# Fitting a minibinder to a DUF4252 protein

Our target is a bacterial protein containing a DUF4252 domain. The site is mostly helical, with a run of hydrophobic side chains bordered by positively charged and polar ones, and a loop at one end.

Here is the target: MKKAVLILLILIANFSFSQSINDDKTSVTNFIKRMYNSAPFEGVKVIDDYDHQYFISVLSLEKGKYSNEAMMNRVAQVKGQSQANIFFNGSTISSDLVIKTTETKSNDNPNATVEIIESIKENAMGFVKSMELLTNFDNTDGKRMVFIFYKEIIKN

And here is our starting minibinder, 64 residues long: NIQKEAQKLFESFDERVEKAYEKKKAESGGLSEEEEEALFDEVFDKEYDKYYKEFAERFLKRRQ

A model of the two together, with the target as the first chain:
Amino acid sequence: MKKAVLILLILIANFSFSQSINDDKTSVTNFIKRMYNSAPFEGVKVIDDYDHQYFISVLSLEKGKYSNEAMMNRVAQVKGQSQANIFFNGSTISSDLVIKTTETKSNDNPNATVEIIESIKENAMGFVKSMELLTNFDNTDGKRMVFIFYKEIIKN
Amino acid sequence: NIQKEAQKLFESFDERVEKAYEKKKAESGGLSEEEEEALFDEVFDKEYDKYYKEFAERFLKRRQ
């Protein structure tokens, strides 16, 4: 095989892998947006999306208060981390913490999610600091910006 | 409610950042966009340190 053809095949393969990762994030993002628009909420949840579980922190800020986007993003990060830290440092795990994206109800061990959350509490600050911005969007009346911070929960 | 108390502490932090930033911006007599962002970051970092110390003391239990 000529070197140019081999290089092209490697580039195509990398492109396909990147698209698959972006599709996963796009799918969970669209689910969370639909959930929020159906019943607005702020706080933390776990999204169970097939083979992936995501810890999320949802908050909103008043748009007219901040001079630019960079300033708003810094403030949003503090608020999002506050909600997560409170959860990991004292919140009782409730039945509505975990939201499944599929209609198929699994008889999965419900204690598995509890065990993962308890494991995260051993280094909650590290986990919370590593959360990333998933997306942001205007609320229904356009006066507030909604932010979703997330981190994938690694099983085991 | 612990989440409501944490929200109040956050709102106090947010107000202190806004007030300190606007005061220092007004004292500077005109800044570029880059200088405005740097001033905000300086104010933010100082207020965040105070905020996080109080947040940790009130809401985070330290493991002994």

Every structure and binding outcome we discuss is a computer prediction, and none is measured.

The binder lays two helices along the target's Met71, Val75, Val78 and Ile86. Each round makes mutations in the best binder so far, which we call the reference.

## The centre of the site and its ends

Round one puts arginine in place of Phe10, tyrosine in place of Phe44 and methionine in place of Phe59. Computed binding drops sharply. In the reference, Phe10 nestles among the target's Leu61, Val75, Val78 and Lys79, Phe44 covers target Arg74 and both valines, and Phe59 meets target Ile86. The variant cannot be placed reliably. Burying a charge at position 10 is a plausible cause, though we cannot separate the mutations.

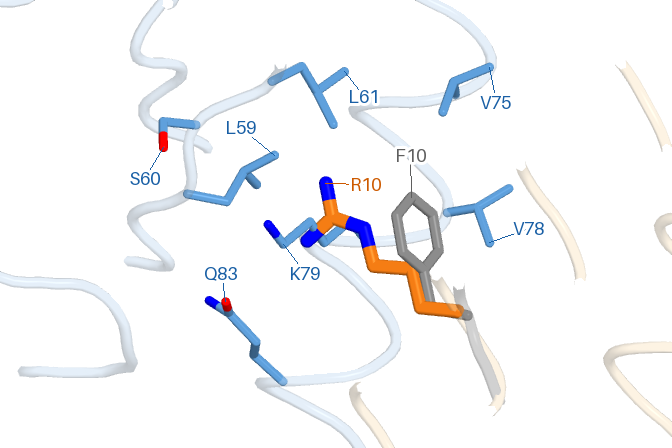
Arginine in place of Phe10, laid onto the earlier pose near target Leu61, Val75, Val78 and Lys79, with the old side chain gray, the new one orange and target residues blue. Each close-up shows one of several predicted models, with close polar atoms joined by dashes; some don't hold up in repeat predictions, and the text doesn't count them.

Round two tries arginine in place of Gln3 and asparagine in place of Glu37, and is predicted to bind better. Gln3 rests on target Ile86, whereas the longer Arg3 hydrogen bonds to the backbone of target Glu42. At the other end, Glu37 only grazes target Ala70 and Met71, while Asn37 hydrogen bonds to target Asn68. Either bond may contribute, and both mutations enter the reference.

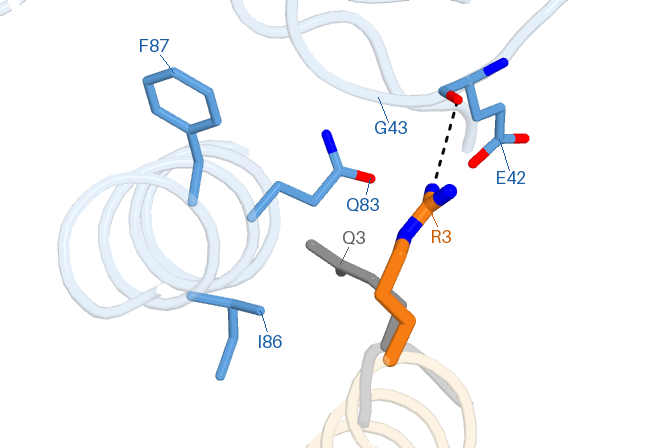
Arginine in place of Gln3, near target Glu42, Gly43 and Ile86.

In round three we have glutamate in place of both Ile2 and Phe10. The predicted effect is strongly negative. Ile2 normally lies against target Ile86, and Phe10 against the central valines. With no dependable pose, we can only infer that carboxylates pay too much to shed water on these greasy surfaces, even with target Lys79 nearby.

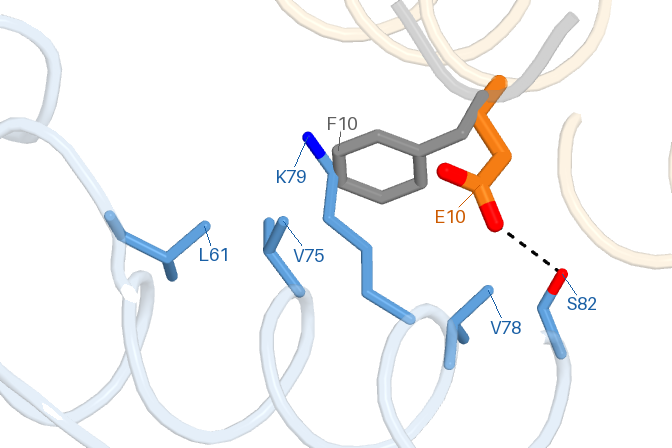
Glutamate in place of Phe10, among target Leu61, Val75, Val78 and Lys79.

Round four brings tyrosine in place of both Phe13 and Phe40, and leucine in place of Phe55. This is predicted to weaken binding greatly. In the reference, Phe13 touches target Val78, Phe40 target Met71, and Phe55 target Ser82, Asn85 and Ile86. Added hydroxyls or a lost ring could spoil that fit, but where the variant sits is uncertain.

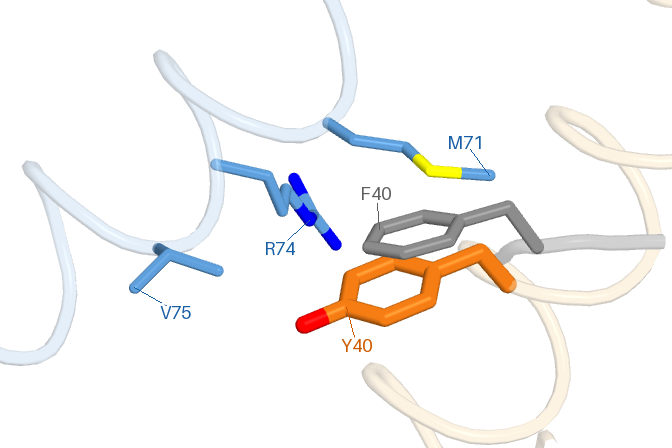
Tyrosine in place of Phe40, beside target Met71, Arg74 and Val75.

With serine in place of both Arg3 and Asp45, in round five, computed binding goes down. Position 3 loses its hydrogen bond to the backbone of target Glu42, and position 45 its salt bridge with target Arg74. Serine seems too short for either job.

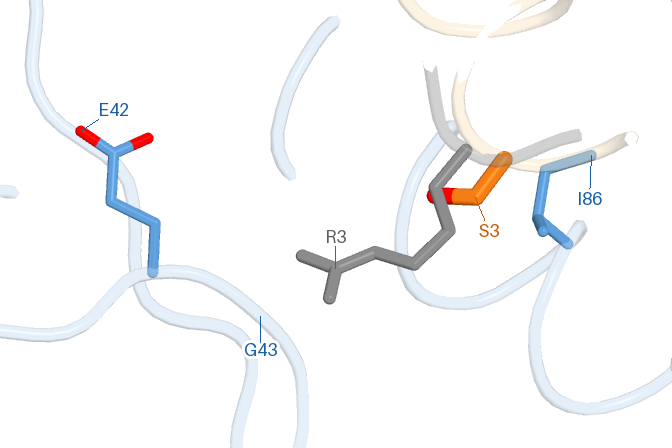
Serine in place of Arg3, near target Glu42, Gly43 and Ile86.

## Along the target's helix

Round six has tyrosine in place of Phe13, and tryptophan in place of both Glu22 and Tyr48. It is predicted to bind much worse. Trp48 keeps the contact with target Val78, but Tyr13 loses it, and position 22, previously free of the target, merely brushes its Ser67. Unchanged residues suffer too: the binder's Ile2, Phe10 and Asp14 lose target Ile86, Val75 and Tyr66, respectively. Perhaps the bulkier rings shift the whole binder.

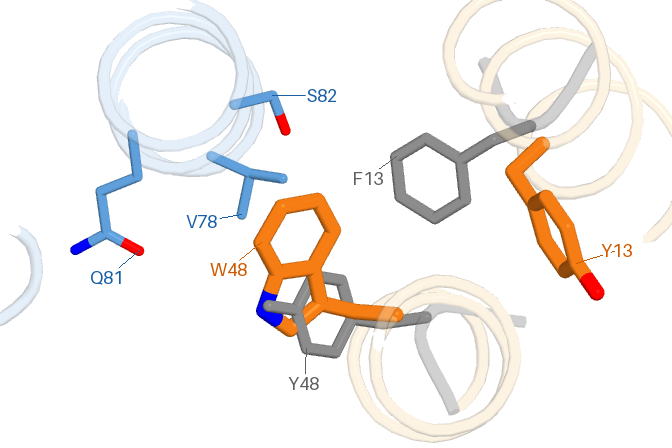
Tryptophan in place of Tyr48 and tyrosine in place of Phe13, by target Val78, Gln81 and Ser82.

Round seven combines glutamine in place of Phe10, tyrosine in place of Asn37 and isoleucine in place of Tyr48. Computed binding falls steeply. The mutations remove rings that cover target Val78 and the side chain that bonds to target Asn68. No trustworthy pose emerges to show what their replacements do.

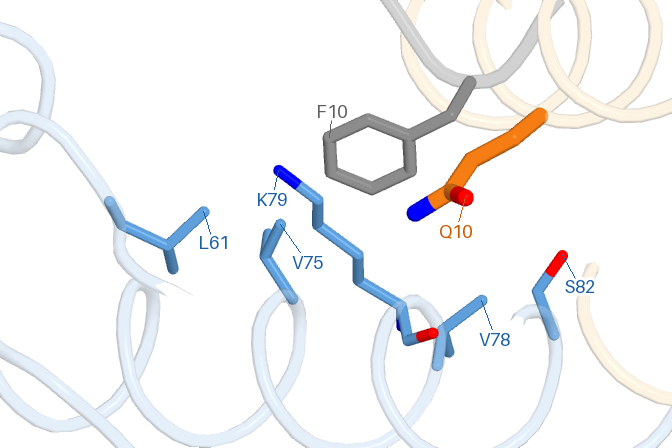
Glutamine in place of Phe10, facing target Leu61, Val75, Val78 and Lys79.

For round eight, take methionine in place of Phe40 and asparagine in place of Tyr48. The predicted effect is large and negative. Met40 spreads beyond target Met71 to the target's Asn68, Ala70 and Arg74, while Asn48 scarcely reaches target Val78. New hydrogen bonds form elsewhere, but the binder's Asn37 loses its own. The new contacts apparently cannot make up for what is lost, possibly the aromatic packing.

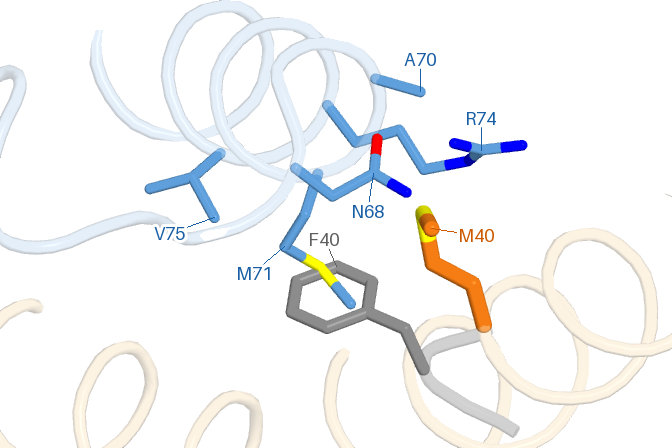
Methionine in place of Phe40, with target Asn68, Ala70, Met71 and Arg74.

Round nine, with arginine in place of Asp14 and tyrosine in place of Phe44, is predicted to weaken binding. Asp14 makes a salt bridge with target Lys65 and a hydrogen bond to target Tyr66. Arginine makes neither, and brings positive charge toward a lysine. Tyr44 keeps target Arg74 and Val78 but lets go of target Val75, so either mutation could be responsible.

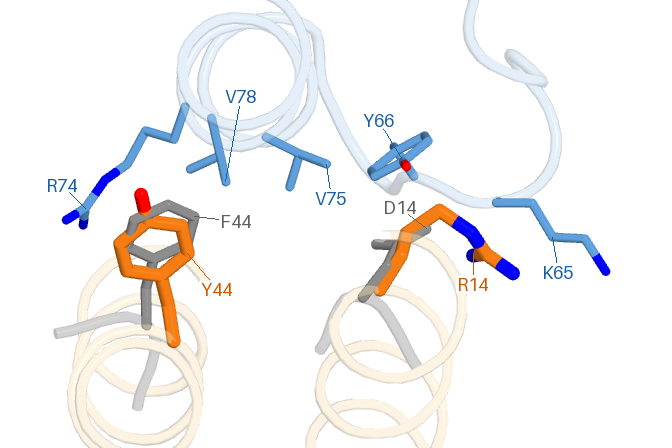
Tyrosine in place of Phe44 and arginine in place of Asp14, near target Lys65, Tyr66, Arg74, Val75 and Val78.

Round ten uses methionine in place of Ala6, phenylalanine in place of Tyr21 and tyrosine in place of Phe44. Computed binding goes far down. Met6 extends from target Ile86 to target Asn89 and Gly90, and position 21 stays on target Met71. But Tyr44 again misses target Val75, and the binder's Phe10 slips off both central valines toward target Ser82. That disturbed centre probably outweighs the gains at the edges.

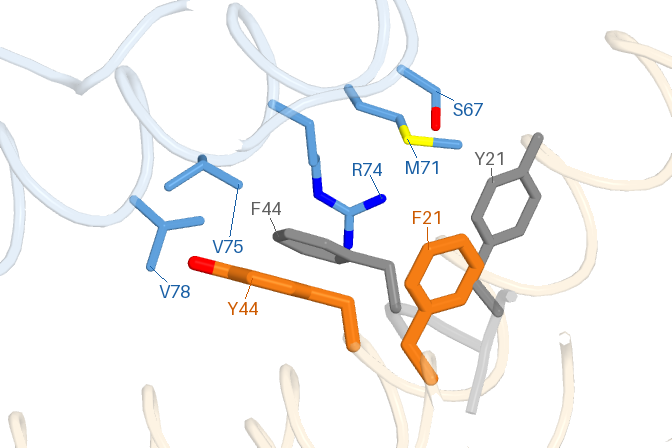
Tyrosine in place of Phe44 and phenylalanine in place of Tyr21, along target Met71, Arg74, Val75 and Val78.

Round eleven places phenylalanine in place of Gln7 and isoleucine in place of Tyr48. The variant is predicted to bind worse. Phe7 leans on target Lys79, which glutamine hardly reaches, Ile48 retains target Val78, and the binder's Tyr51 gains a hydrogen bond to target Ser82. These contacts don't explain the decline.

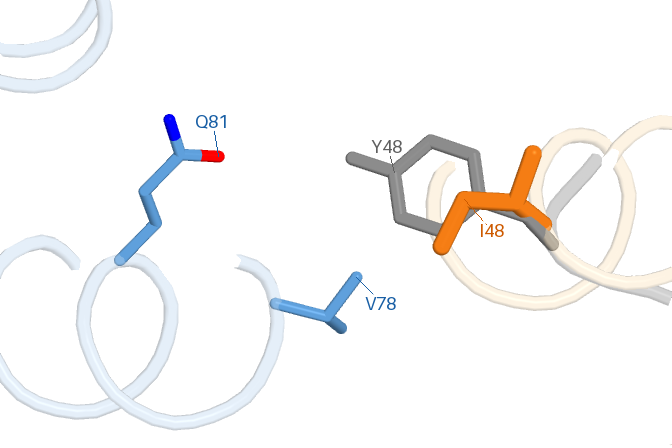
Isoleucine in place of Tyr48, beside target Val78 and Gln81.

In round twelve, glutamine in place of Phe10 comes with tyrosine in place of Arg63. Predicted binding is much weaker, and the variant's position is unresolved. Arg63 only skims target Asn89 in the reference, so suspicion falls on trading the central ring at position 10 for a polar amide.

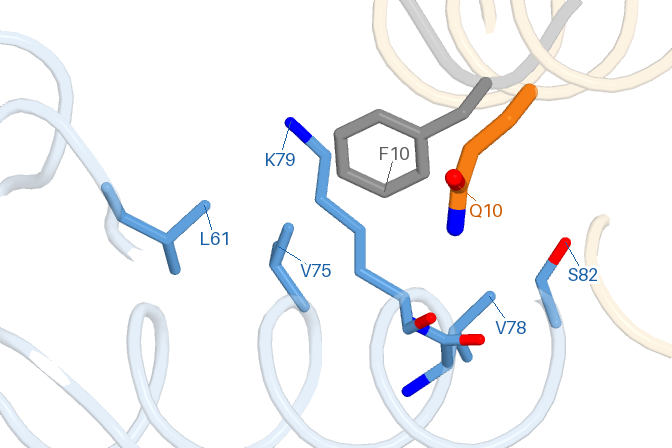
Glutamine in place of Phe10, with target Leu61, Val75, Val78, Lys79 and Ser82.

## The rim and the neighbouring core

Round thirteen introduces arginine in place of Glu18, leucine in place of Lys25 and tyrosine in place of Leu60. Computed binding is essentially unchanged. Where Leu60 rests on target Asn85 and Asn89, Tyr60 hydrogen bonds to the former, keeps the latter and reaches target Met125. Arg18 adds contact with target Tyr66 but sets a like charge beside target Lys65, whose salbridge partner, the binder's Asp14, loses that pairing. Leu25 gives up a faint touch on target Ser67. Gains and losses may cancel, and the round two reference stays.

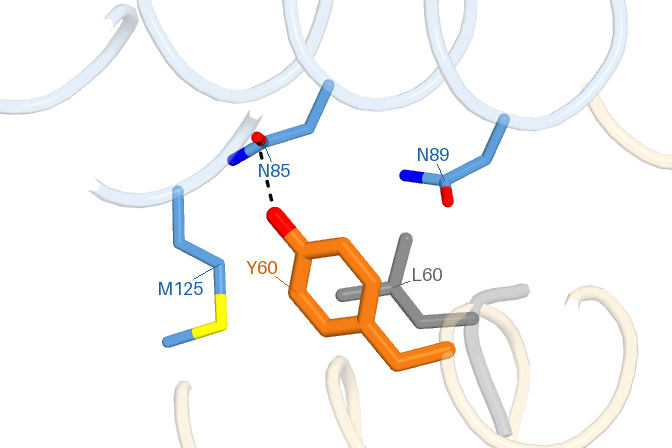
Tyrosine in place of Leu60, near target Asn85, Asn89 and Met125.

Round fourteen has serine in place of Ala6, leucine in place of Glu18 and serine in place of Tyr52. Together they are predicted to strengthen binding. Glu18 lies against target Lys65, while Leu18 also covers target Tyr66, plausibly suiting both the lysine's hydrocarbon stem and the ring. Position 6 stays on target Ile86, and Ser52 drops a marginal contact with target Met125. Leucine is an appealing explanation, but it is not tested alone. All three mutations carry forward.

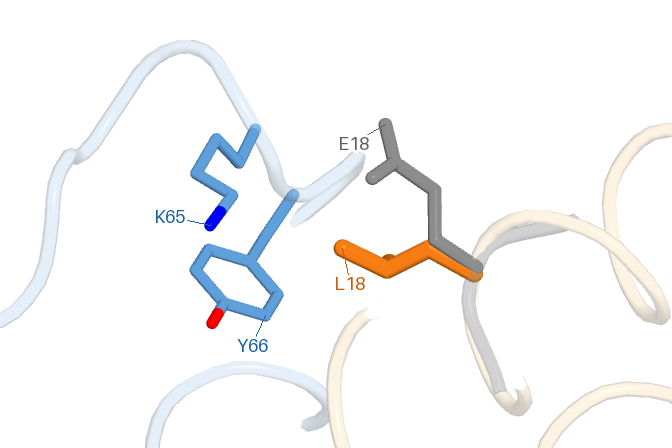
Leucine in place of Glu18, next to target Lys65 and Tyr66.

Round fifteen tries methionine in place of Phe10 and leucine in place of Phe13. The predicted effect is heavily negative. Met10 leaves the patch around target Val75 and Val78 for target Ser82, Gln83 and Ile86, and Leu13 nearly loses target Val78. Contacts rearrange elsewhere, with the binder's Asp14 now pairing with target Lys79. Being hydrophobic seems insufficient here, so ring size and shape probably matter.

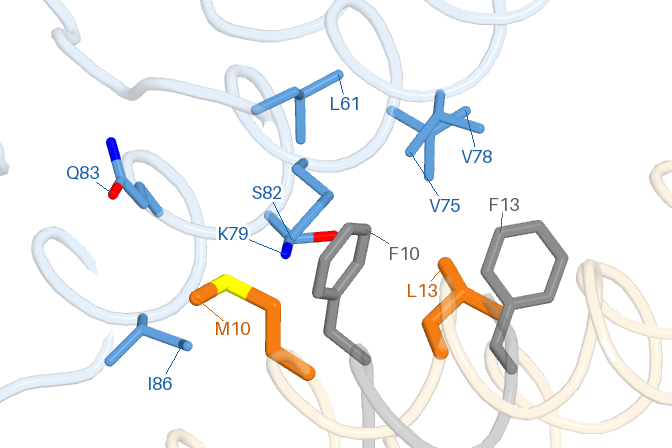
Methionine in place of Phe10 and leucine in place of Phe13, around target Val75, Val78, Ser82, Gln83 and Ile86.

Round sixteen brings threonine in place of Leu18, leucine in place of Asp45 and tyrosine in place of Lys61. Computed binding goes down. The shorter Thr18 makes only glancing contact with target Lys65 and Tyr66, Leu45 cannot form the salt bridge with target Arg74, and position 61 loses its backbone hydrogen bond to target Asn89. Any of these losses could contribute.

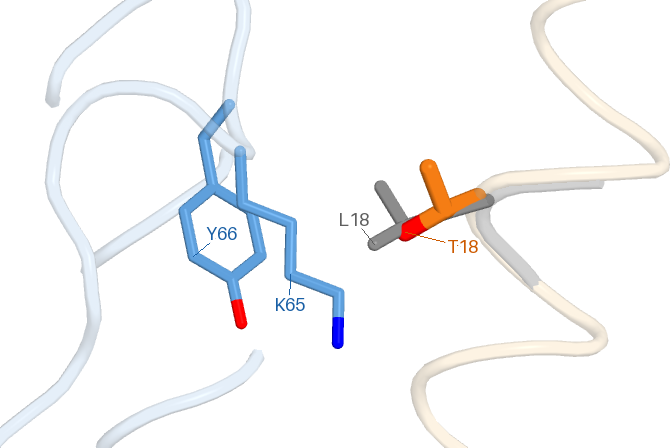
Threonine in place of Leu18, next to target Lys65 and Tyr66.

## The whole interface

The best design comes from round fourteen and is predicted to bind far better than the start, with a confidently modelled interface. It carries arginine in place of Gln3, serine in place of Ala6, leucine in place of Glu18, asparagine in place of Glu37 and serine in place of Tyr52.

Its sequence is: NIRKESQKLFESFDERVLKAYEKKKAESGGLSEEEENALFDEVFDKEYDKYSKEFAERFLKRRQ

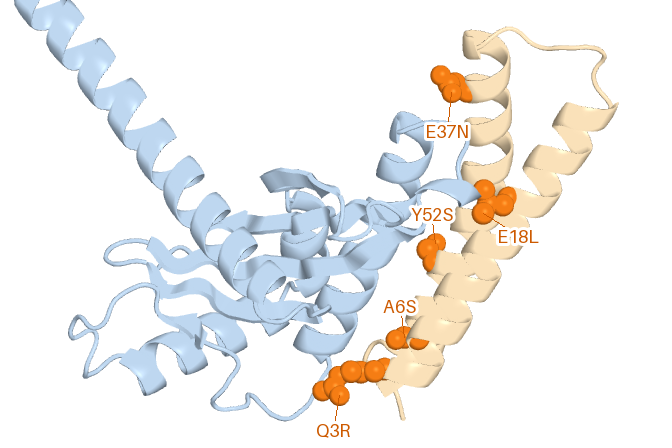
The final complex, with the target pale blue, the binder pale orange and side chains that differ from the start as orange spheres.

So what does this target want? The predictions favor an aromatic centre: Phe10 against target Leu61, Val75, Val78 and Lys79, Phe44 across both valines, and Phe13 and Tyr48 on target Val78. Flanking these, the best design keeps Tyr21 and Phe40 on target Met71, and Ile2, Phe55 and Phe59 on target Ile86.

Around the rim, they favor aspartates at binder positions 41 and 45 for target Arg74, Asp14 for target Tyr66, Leu18 against target Lys65 and Tyr66, and Asn37 for target Asn68. The binder's Arg3 is less certain, since its hydrogen bond is absent from the final model.

Because the mutations come in groups, each preference is an inference. Still, the predictions argue against replacing the binder's Phe10, especially with anything polar or charged, against adding hydroxyls to its central phenylalanines or resizing its Tyr48, and against removing its acids at positions 14 and 45.